Substitutions in a nanobody designed against a dioxygenase beta subunit

The target was an aromatic-ring-hydroxylating dioxygenase subunit beta from Alphaproteobacteria.

Target sequence: MTQKITLEEAAALLWQEADLLDHREYDAWLNLWSDDGIYVVPIEKGVEDFANRLNYAYDDGEMRRMRVARLKSSYSMSAIAAADTIRTVSRFVVTGERSNEIDIRAAQILVEYRRDKTRPIAANVDVTVRRTENGLKLVKKVIWLAHSEEAVSGVGYLL

Starting nanobody (VHH), numbered sequentially along the chain: QVQLVESGGGLVQAGGSLRLSCAASGRTNSTDAIGWFRQAQGKEREFVATIKWIGGSTYYTNSVKGRFTISRDDATNTVYLQMNSLKPEDTAIYYCAAKMFFLNGKYDDPDDYDYWGQGTQVTVSS

Computed backbone of the complex, before any changes:
């Protein structure tokens, strides 16, 4: 019997992801992804035609690796430019299931701290998780920023 | 992946004009800006001009202001650099580069651009 992915397992993966990102464990974060996984930060709210729209991010595996390399390089050369982040992921709802995948919706609240200032960054996230030979993997993460249609700037970290 | 292909380079006399083209293809829908950099023999790569995708703002290095114009054609994903009143000092290999969103950095710093073309030679004779 193929074991379905429980909501609890998917939530645990997202909490692991949040912990890795907030501690700048970028290589471990990359290992959470399936090779075909897609990381998306849309600009236009409610439009899922990502391939044909401008996005803040629409990353396959190669682009995710490039972002990590860039973040690690920036961190190595100048930590002053880096922001500290603390995020919570909560309010998990199953939105779809397949034999080896689960779709979930969640809320992500991130607080950016830089130069004695905090900035809240709120998003709804849509995530697809897949059970593989190597454990649970991220297949899709869509970060619907509450302020996506404003001129978003200064985001130099992973959401 | 974004692929960038430059064209339009060549030999021109001082005072002349050239138009460079940069055709962008692949996964271009997260591009913050496309810009031009140049590298003269024996020198470091330097910023020339860039255009932002949202809003269309343009930036130029001081030595080309008033002579070079950067523009874009969204239908063809092509960015142009119109170079007028060329000087021998403009002789260089010109590179097109793309900067993706959410990778912090400056629009005039080559280290902050993520994809690069192969370059096209511009030679301005006196």
């Amino acid at each position: 019997m193929t074991q379905k992915i429980t909501l609890e397992e998917a939530a645990a993966l997202l909490w692991q992801e949040a912990d890795l990102l907030d501690h700048r464990e970028y290589d471990a974060w990359l290992n959470l992804w399936s090779d075909d996984g897609i990381y998306v930060v849309p600009i236009e709210k409610g439009v899922e035609d990502f391939a044909n729209r401008l996005n803040y991010a629409y990353d396959d595996g190669e682009m995710r690796r490039m972002r990590v390399a860039r973040l690690k390089s920036s961190y190595s050369m100048s930590a002053i430019a880096a922001a500290d982040t603390i995020r919570t992921v909560s309010r998990f709802v199953v939105t779809g299931e397949r034999s080896n995948e689960i779709d979930i919706r969640a809320a992500q609240i991130l607080v950016e701290y830089r130069r004695d200032k905090t900035r809240p960054i709120a998003a709804n996230v849509d995530v697809t998780v897949r059970r593989t030979e190597n454990g649970l993997k991220l297949v899709k993460k869509v970060i619907w920023l509450a302020h996506s249609e404003e001129a978003v700037s200064g985001v130099g970290y992973l959401l | 992946q974004v692929q960038l292909v430059e064209s339009g380079g060549g030999l021109v006399q001082a005072g002349g004009s050239l138009r460079l083209s940069c055709a962008a293809s692949g996964r271009t829908n997260s591009t913050d800006a496309i810009g031009w950099f140049r590298q003269a023999q024996g020198k470091e790569r330097e910023f020339v001009a860039t255009i932002k995708w949202i809003g269309g703002s343009t930036y130029y290095t001081n030595s080309v202001k008033g002579r070079f114009t950067i523009s874009r054609d969204d239908a063809t994903n092509t960015v142009y650099l119109q170079m007028n009143s060329l000087k021998p000092e403009d002789t260089a290999i010109y590179y097109c580069a793309a900067k993706m969103f959410f990778l912090n950095g400056k629009y005039d710093d080559p280290d902050d651009y993520d994809y690069w073309g192969q370059g096209t030679q511009v030679t301005v004779s006196s």

Nothing here rests on binding measurements, and every structure and effect is a prediction.

Trial 1. F102Y in CDR3 weakened predicted binding relative to the starting design, the first incumbent. Binder F102 had rested among target V41, Y56, L145, V152 and V155, whereas the tyrosine variant could not be placed reliably. This largely nonpolar site may offer no partner for an added hydroxyl. The substitution was dropped.

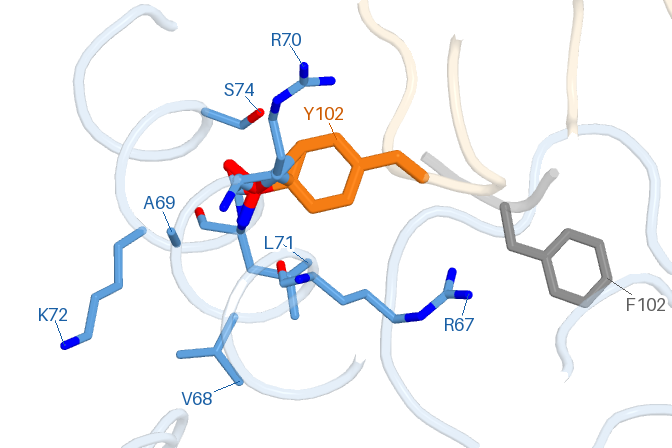
F102Y is shown with the old side chain in gray, the new one in orange and target residues, including R67, R70 and L71, in blue. In every panel, a dashed line is a polar contact in that particular model; the text follows the consensus of the predictions, so the two can differ.

Trial 2. With I54L in CDR2 and D114L in CDR3, predicted affinity rose. Binder residue 54 touched the target's own L54 before and after. L114 kept the contact with target M66, a natural partner for leucine, but gave up the aspartate's salt bridge to target R70. That arginine paired with binder D109 instead and lost its hydrogen bond to the backbone of binder D112. Neither substitution could be credited alone, and both entered the incumbent.

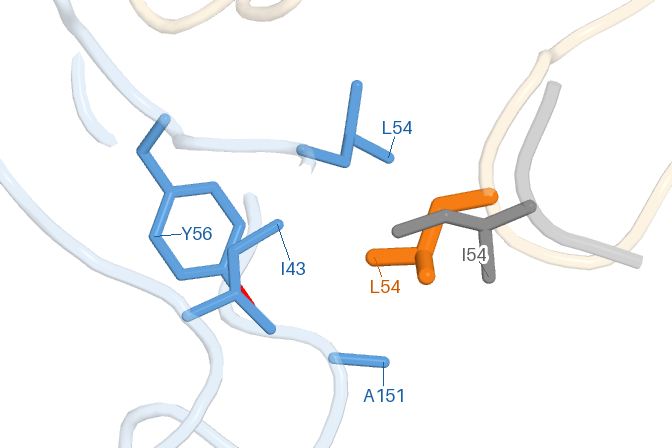
I54L is shown beside target I43, L54 and Y56.

Trial 3. S30Y in CDR1 was predicted to be severely damaging. The small serine had lain against A57 in a target strand, and with tyrosine no dependable binding arrangement emerged. A ring probably needed more room than this close approach allowed. The incumbent kept S30.

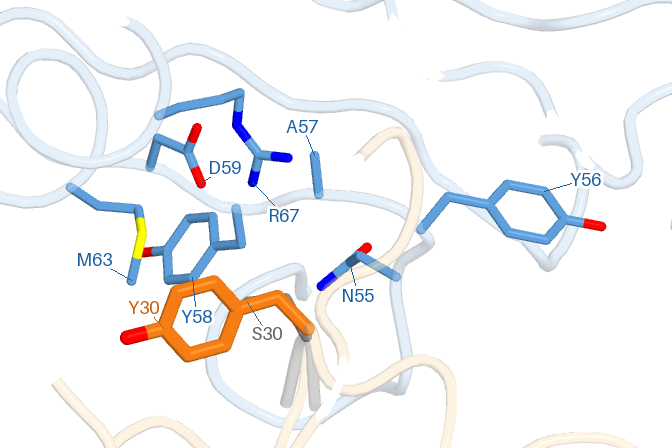
S30Y is shown near target N55, A57 and Y58.

Trial 4. Predicted binding was much weaker with the CDR3 pair F101D and L103Y, and both were discarded. Binder F101 had contacted target L54, N55 and Y56, with its backbone hydrogen-bonded to target R67, while binder L103 had leaned on target R70. The variant's placement was uncertain. Putting a carboxylate against a mostly nonpolar surface was a plausible cost, although the two effects could not be separated.

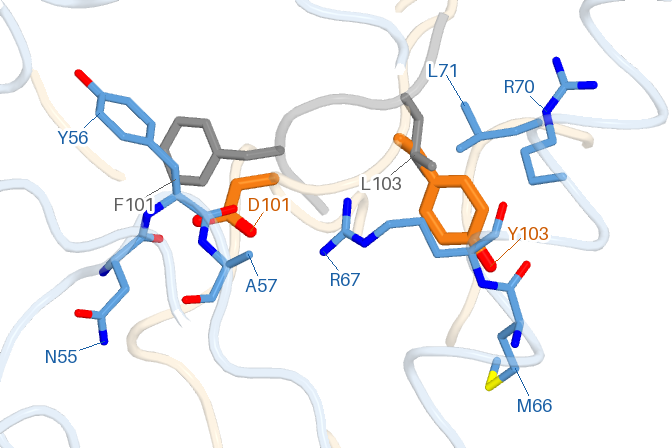
F101D and L103Y are overlaid on the incumbent's pose near target Y56, R67 and R70.

Trial 5. R27F and S30L, both in CDR1, sharply lowered predicted affinity and left the binding geometry unresolved. Binder R27 had donated a hydrogen bond to the backbone of target Y58 and formed a salt bridge with target D60, neither of which a phenylalanine side chain can do. Leucine also added bulk where binder S30 had met target A57. Either change could have been responsible, and neither was kept.

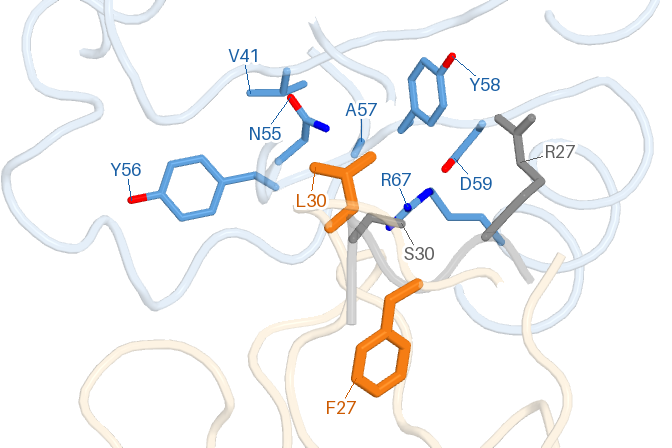
R27F and S30L are overlaid on the incumbent's pose near target A57, Y58 and D59.

Trial 6. L103W in CDR3 was predicted to be advantageous and was carried forward. Leucine had reached only target R70, but tryptophan spread across M63, M66, R67 and R70 on the target helix, and its backbone hydrogen-bonded to R70. A broad indole suits methionines and the long side chains of arginines, which probably explained the gain. Elsewhere, binder L54 reached target E149 and binder F101 reached target I43, while the salt bridge from binder D109 to target R70 disappeared.

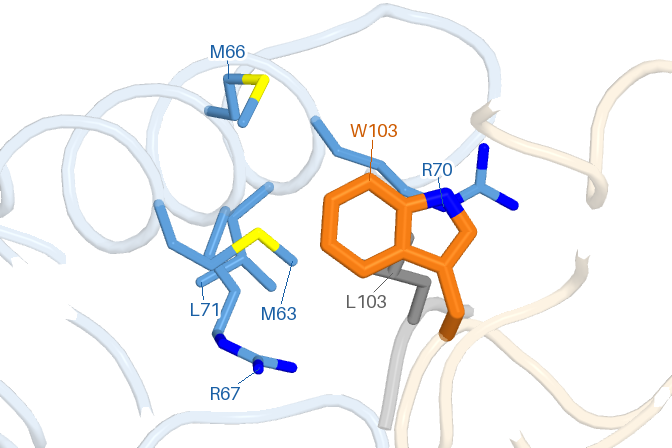
L103W is shown with target M63, M66, R67 and R70.

Trial 7. Predicted affinity fell steeply with F101L in CDR3. The phenylalanine had covered target I43, L54 and Y56, and the leucine variant found no convincing position on the target. Nonpolar character alone appeared insufficient here, suggesting that the ring's size or flat shape mattered. F101 stayed in the incumbent.

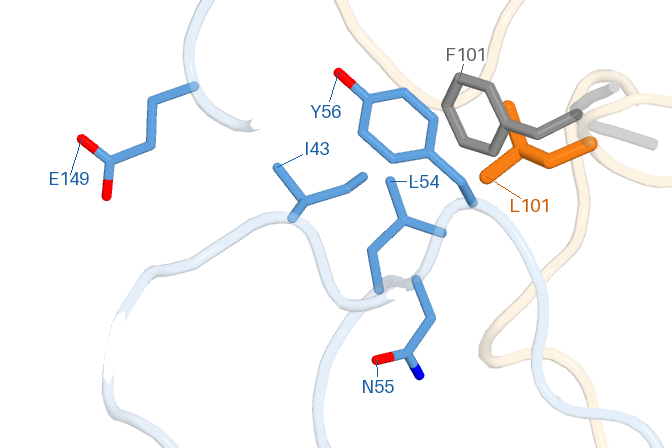
F101L is shown beside target I43, L54 and Y56.

Trial 8. F102E in CDR3 made predicted binding far weaker and was rejected. In the incumbent, the ring sat against target V41, Y56, V152 and V155; with glutamate, the complex could not be modelled with confidence. Burying a charge among these side chains would be costly, and nearby target arginines evidently did not compensate.

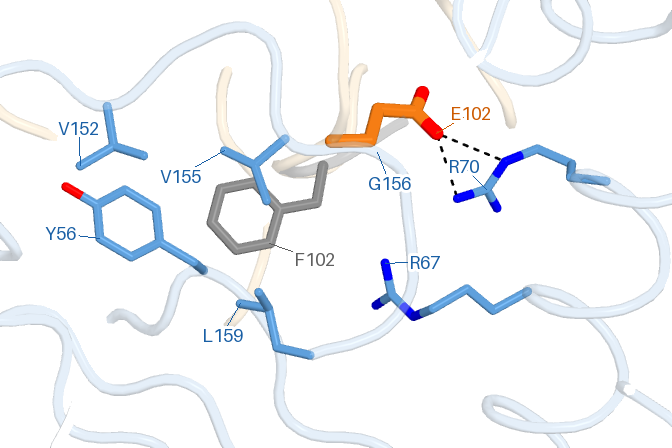
F102E is shown among target Y56, R67, V152 and V155.

Trial 9. The CDR1 substitution N29Y was predicted to be highly damaging. The asparagine side chain had hydrogen-bonded to the backbone of F50, A51 and R53 in a target loop. Tyrosine kept the main-chain bond to target N55 and touched target A51 and Y58, but lost those side-chain bonds, and binder R27 also let go of Y58. The loop seemed to need a compact amide, and N29 was retained.

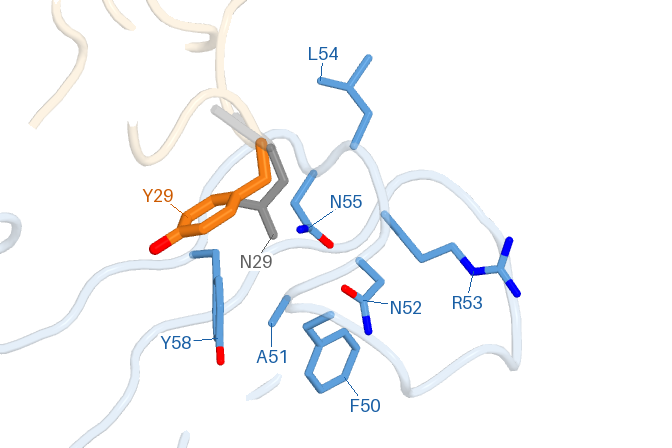
N29Y is shown with target F50, A51, R53, N55 and Y58.

Trial 10. Y115R in CDR3 brought a large fall in predicted affinity and was not adopted. The tyrosine had only grazed target M63 and M66, and arginine similarly brushed target E62 and M66. Hydrogen bonds from binder Q1, R27 and N29 to target D60, Y58 and R53, respectively, disappeared, although N29 gained one to target N55. The loss may therefore have been indirect, since the light contacts at position 115 did not account for it.

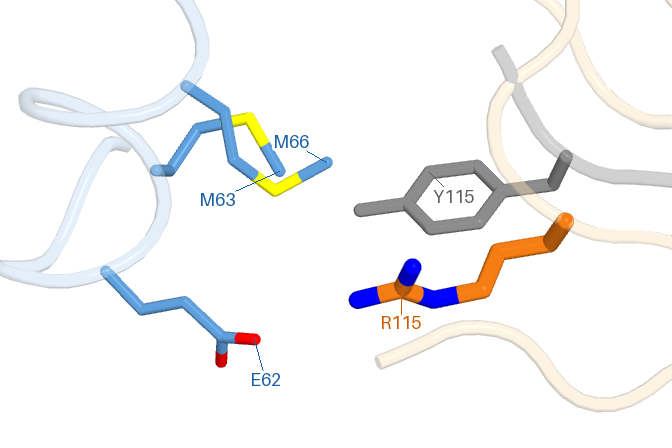
Y115R is shown near target E62, M63 and M66.

Trial 11. With K106I in CDR3, predicted binding was weaker, so the lysine remained. Neither side chain made lasting contact with the target. Binder Y115 settled against target M63 and binder L54 parted from target E149, but these remote changes gave no clear explanation.

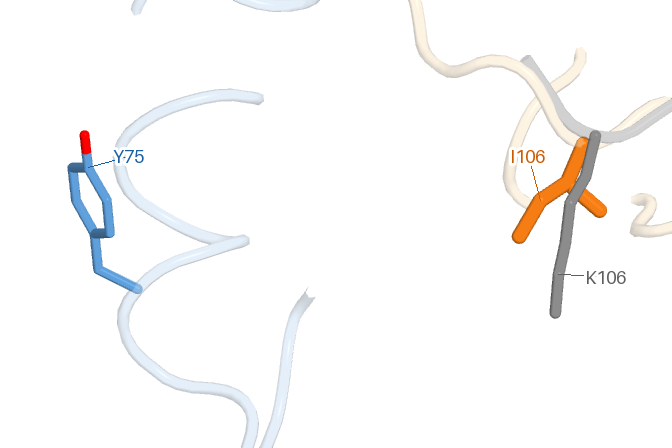
K106I is shown with target Y75.

Trial 12. D109H in CDR3 raised predicted affinity and joined the incumbent. The aspartate had no persistent target partner by this stage, and histidine just reached target Y75. A ring near the tyrosine, or the removal of an unpaired charge, may have helped, but so faint a contact left the cause uncertain.

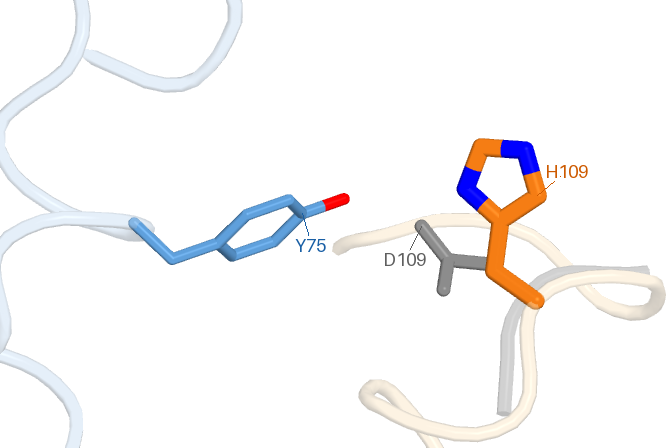
D109H is shown with target Y75.

Trial 13. Predicted binding became much weaker with F101Q in CDR3. Glutamine preserved the contact with target Y56 and the backbone hydrogen bond to target R67, but no longer reached target I43 or L54. As with leucine, a side chain lacking the ring apparently could not serve this patch, and the substitution was set aside.

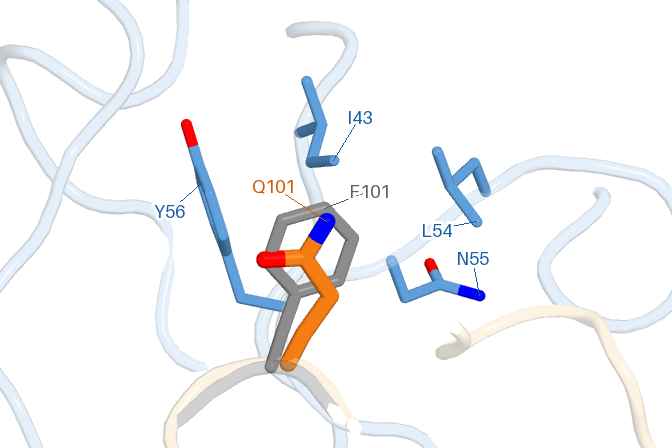
F101Q is shown beside target I43, L54 and Y56.

Trial 14. S30W in CDR1 and Y115M in CDR3 were together predicted to be very damaging. In this incumbent, binder S30 hydrogen-bonded to the backbone of target N55 and Y58. Tryptophan met target M63 instead, and M115 lacked the tyrosine's light touch on target M63 and M66. The nanobody moved on the target, losing bonds from its N29 to target A51 and R53 and from its Q1 to target D60. Crowding at position 30 was plausible but not isolated, and the pair was dropped.

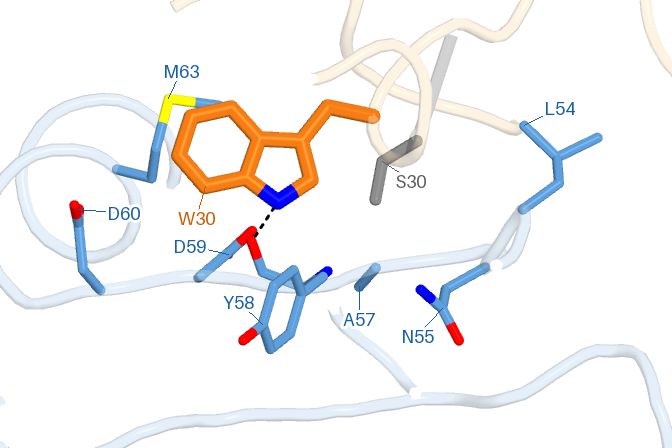
S30W is shown near target N55, Y58 and M63.

Trial 15. Combining T31S in CDR1 with L54Y in CDR2 lowered predicted affinity greatly. Binder residue 31 skimmed target L54 in both forms. Binder Y54 kept the leucine's contacts with target L54 and E149 and added target I43, while binder K52 gained a salt bridge to E149. These additional contacts did not explain the decline, which could not be assigned to either substitution. The incumbent was unchanged.

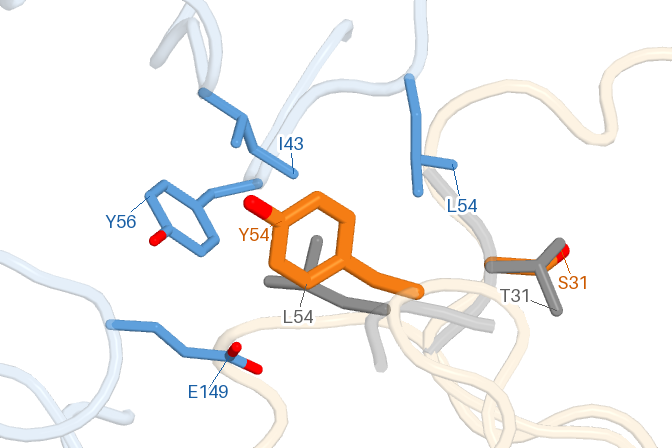
T31S and L54Y are shown with target I43, L54, Y56 and E149.

Trial 16. F102S in CDR3 left predicted binding far weaker and was discarded. Where phenylalanine had nestled among target V41, Y56, L145, V152 and V155, serine made only glancing contact with target Y56, R67, V155 and G156. The nanobody was displaced, and its Q1, R27 and N29 each lost hydrogen bonding to the target. Together with the tyrosine and glutamate results, this suggested a pocket suited to a large, wholly nonpolar side chain.

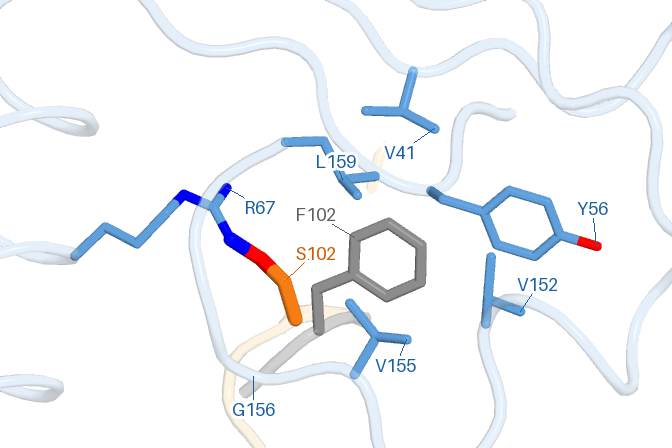
F102S is shown among target V41, Y56, V152 and V155.

Trial 17. Predicted affinity dropped markedly with S30I in CDR1 and L54I in CDR2, and neither was carried forward. Binder I54, a return to the starting residue, touched target L54 and E149 just as leucine had. Binder I30 lay against target A57 and Y58 but lacked the serine's hydrogen bonds to the backbone of target N55 and Y58. That loss was the likelier cause, though the pairing left it unproven.

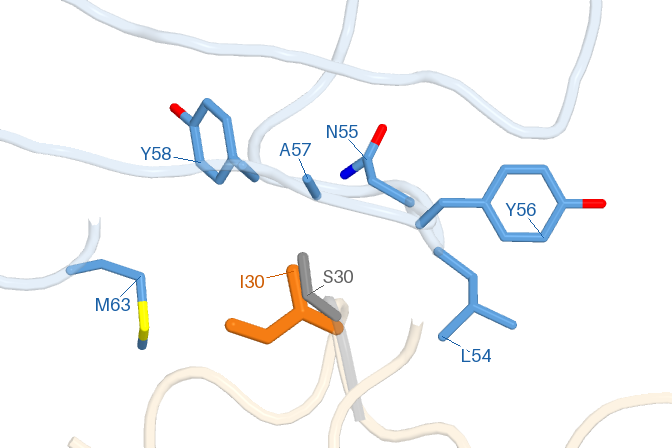
S30I is shown near target N55, A57 and Y58.

Trial 18. S30F in CDR1 was predicted to be strongly damaging and was rejected. The ring contacted target A57, Y58 and M63, and binder F101 gained a contact with target N55, but the serine's bonds to the target backbone were gone. As with the other bulky replacements here, added surface apparently could not substitute for a small, well-placed hydroxyl.

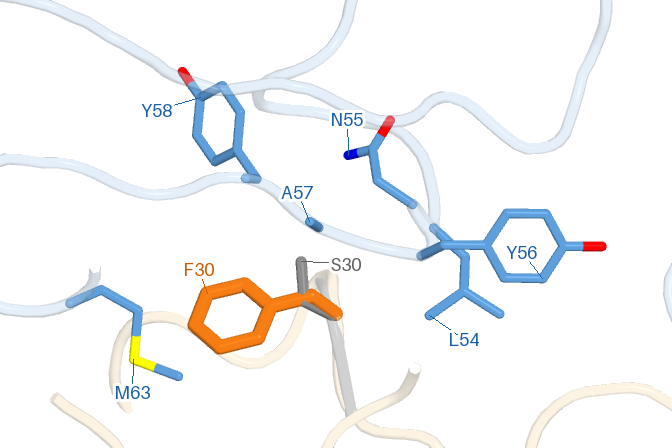
S30F is shown near target A57, Y58 and M63.

The best design overall was the incumbent from trial 12, carrying I54L, L103W, D109H and D114L. Its predicted binding was much stronger than that of the starting design, and its interface was modelled with confidence.

Final sequence: QVQLVESGGGLVQAGGSLRLSCAASGRTNSTDAIGWFRQAQGKEREFVATIKWLGGSTYYTNSVKGRFTISRDDATNTVYLQMNSLKPEDTAIYYCAAKMFFWNGKYDHPDDYLYWGQGTQVTVSS

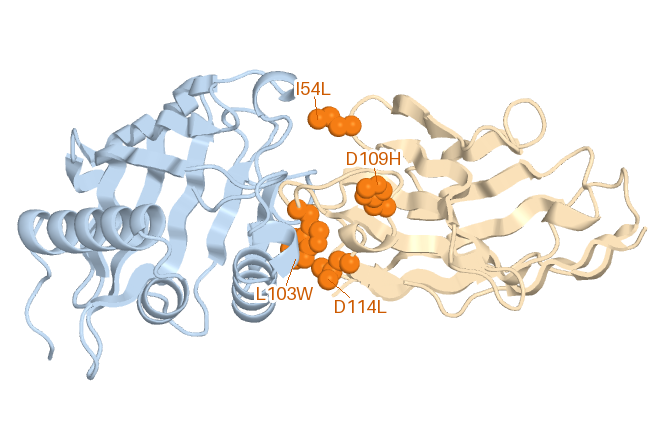
The final complex is shown with the target in pale blue, the binder in pale orange and the side chains that differ from the start as orange spheres.

The predictions favored an aromatic center in CDR3. Binder F101 covered target I43, L54 and Y56, and binder F102 occupied the pocket of target V41, Y56, L145, V152 and V155; no replacement tried matched either phenylalanine. The target helix from M63 to R70 favored the broad ring of binder W103, with binder M100 and L114 also meeting its methionines. In the final model, binder D112 supplied a salt bridge to target R70 and a hydrogen bond to target Y75. Histidine was preferred to aspartate at binder position 109, for unclear reasons.

The exposed target backbone between F50 and Y58 favored polar partners in CDR1: a compact amide at binder position 29 and a small hydroxyl at 30. Binder R27 also bonded to this stretch, although it was replaced only as part of a pair. In CDR2, binder W53 and L54 lay against target L54, with the leucine likewise supported only by paired trials.

The predictions argued against bulky side chains at binder positions 29 and 30, loss of the ring at 101 or 102, and polar groups in the pocket around 102. They also disfavored Y115R and K106I, so residues with little or no target contact were not necessarily free to change.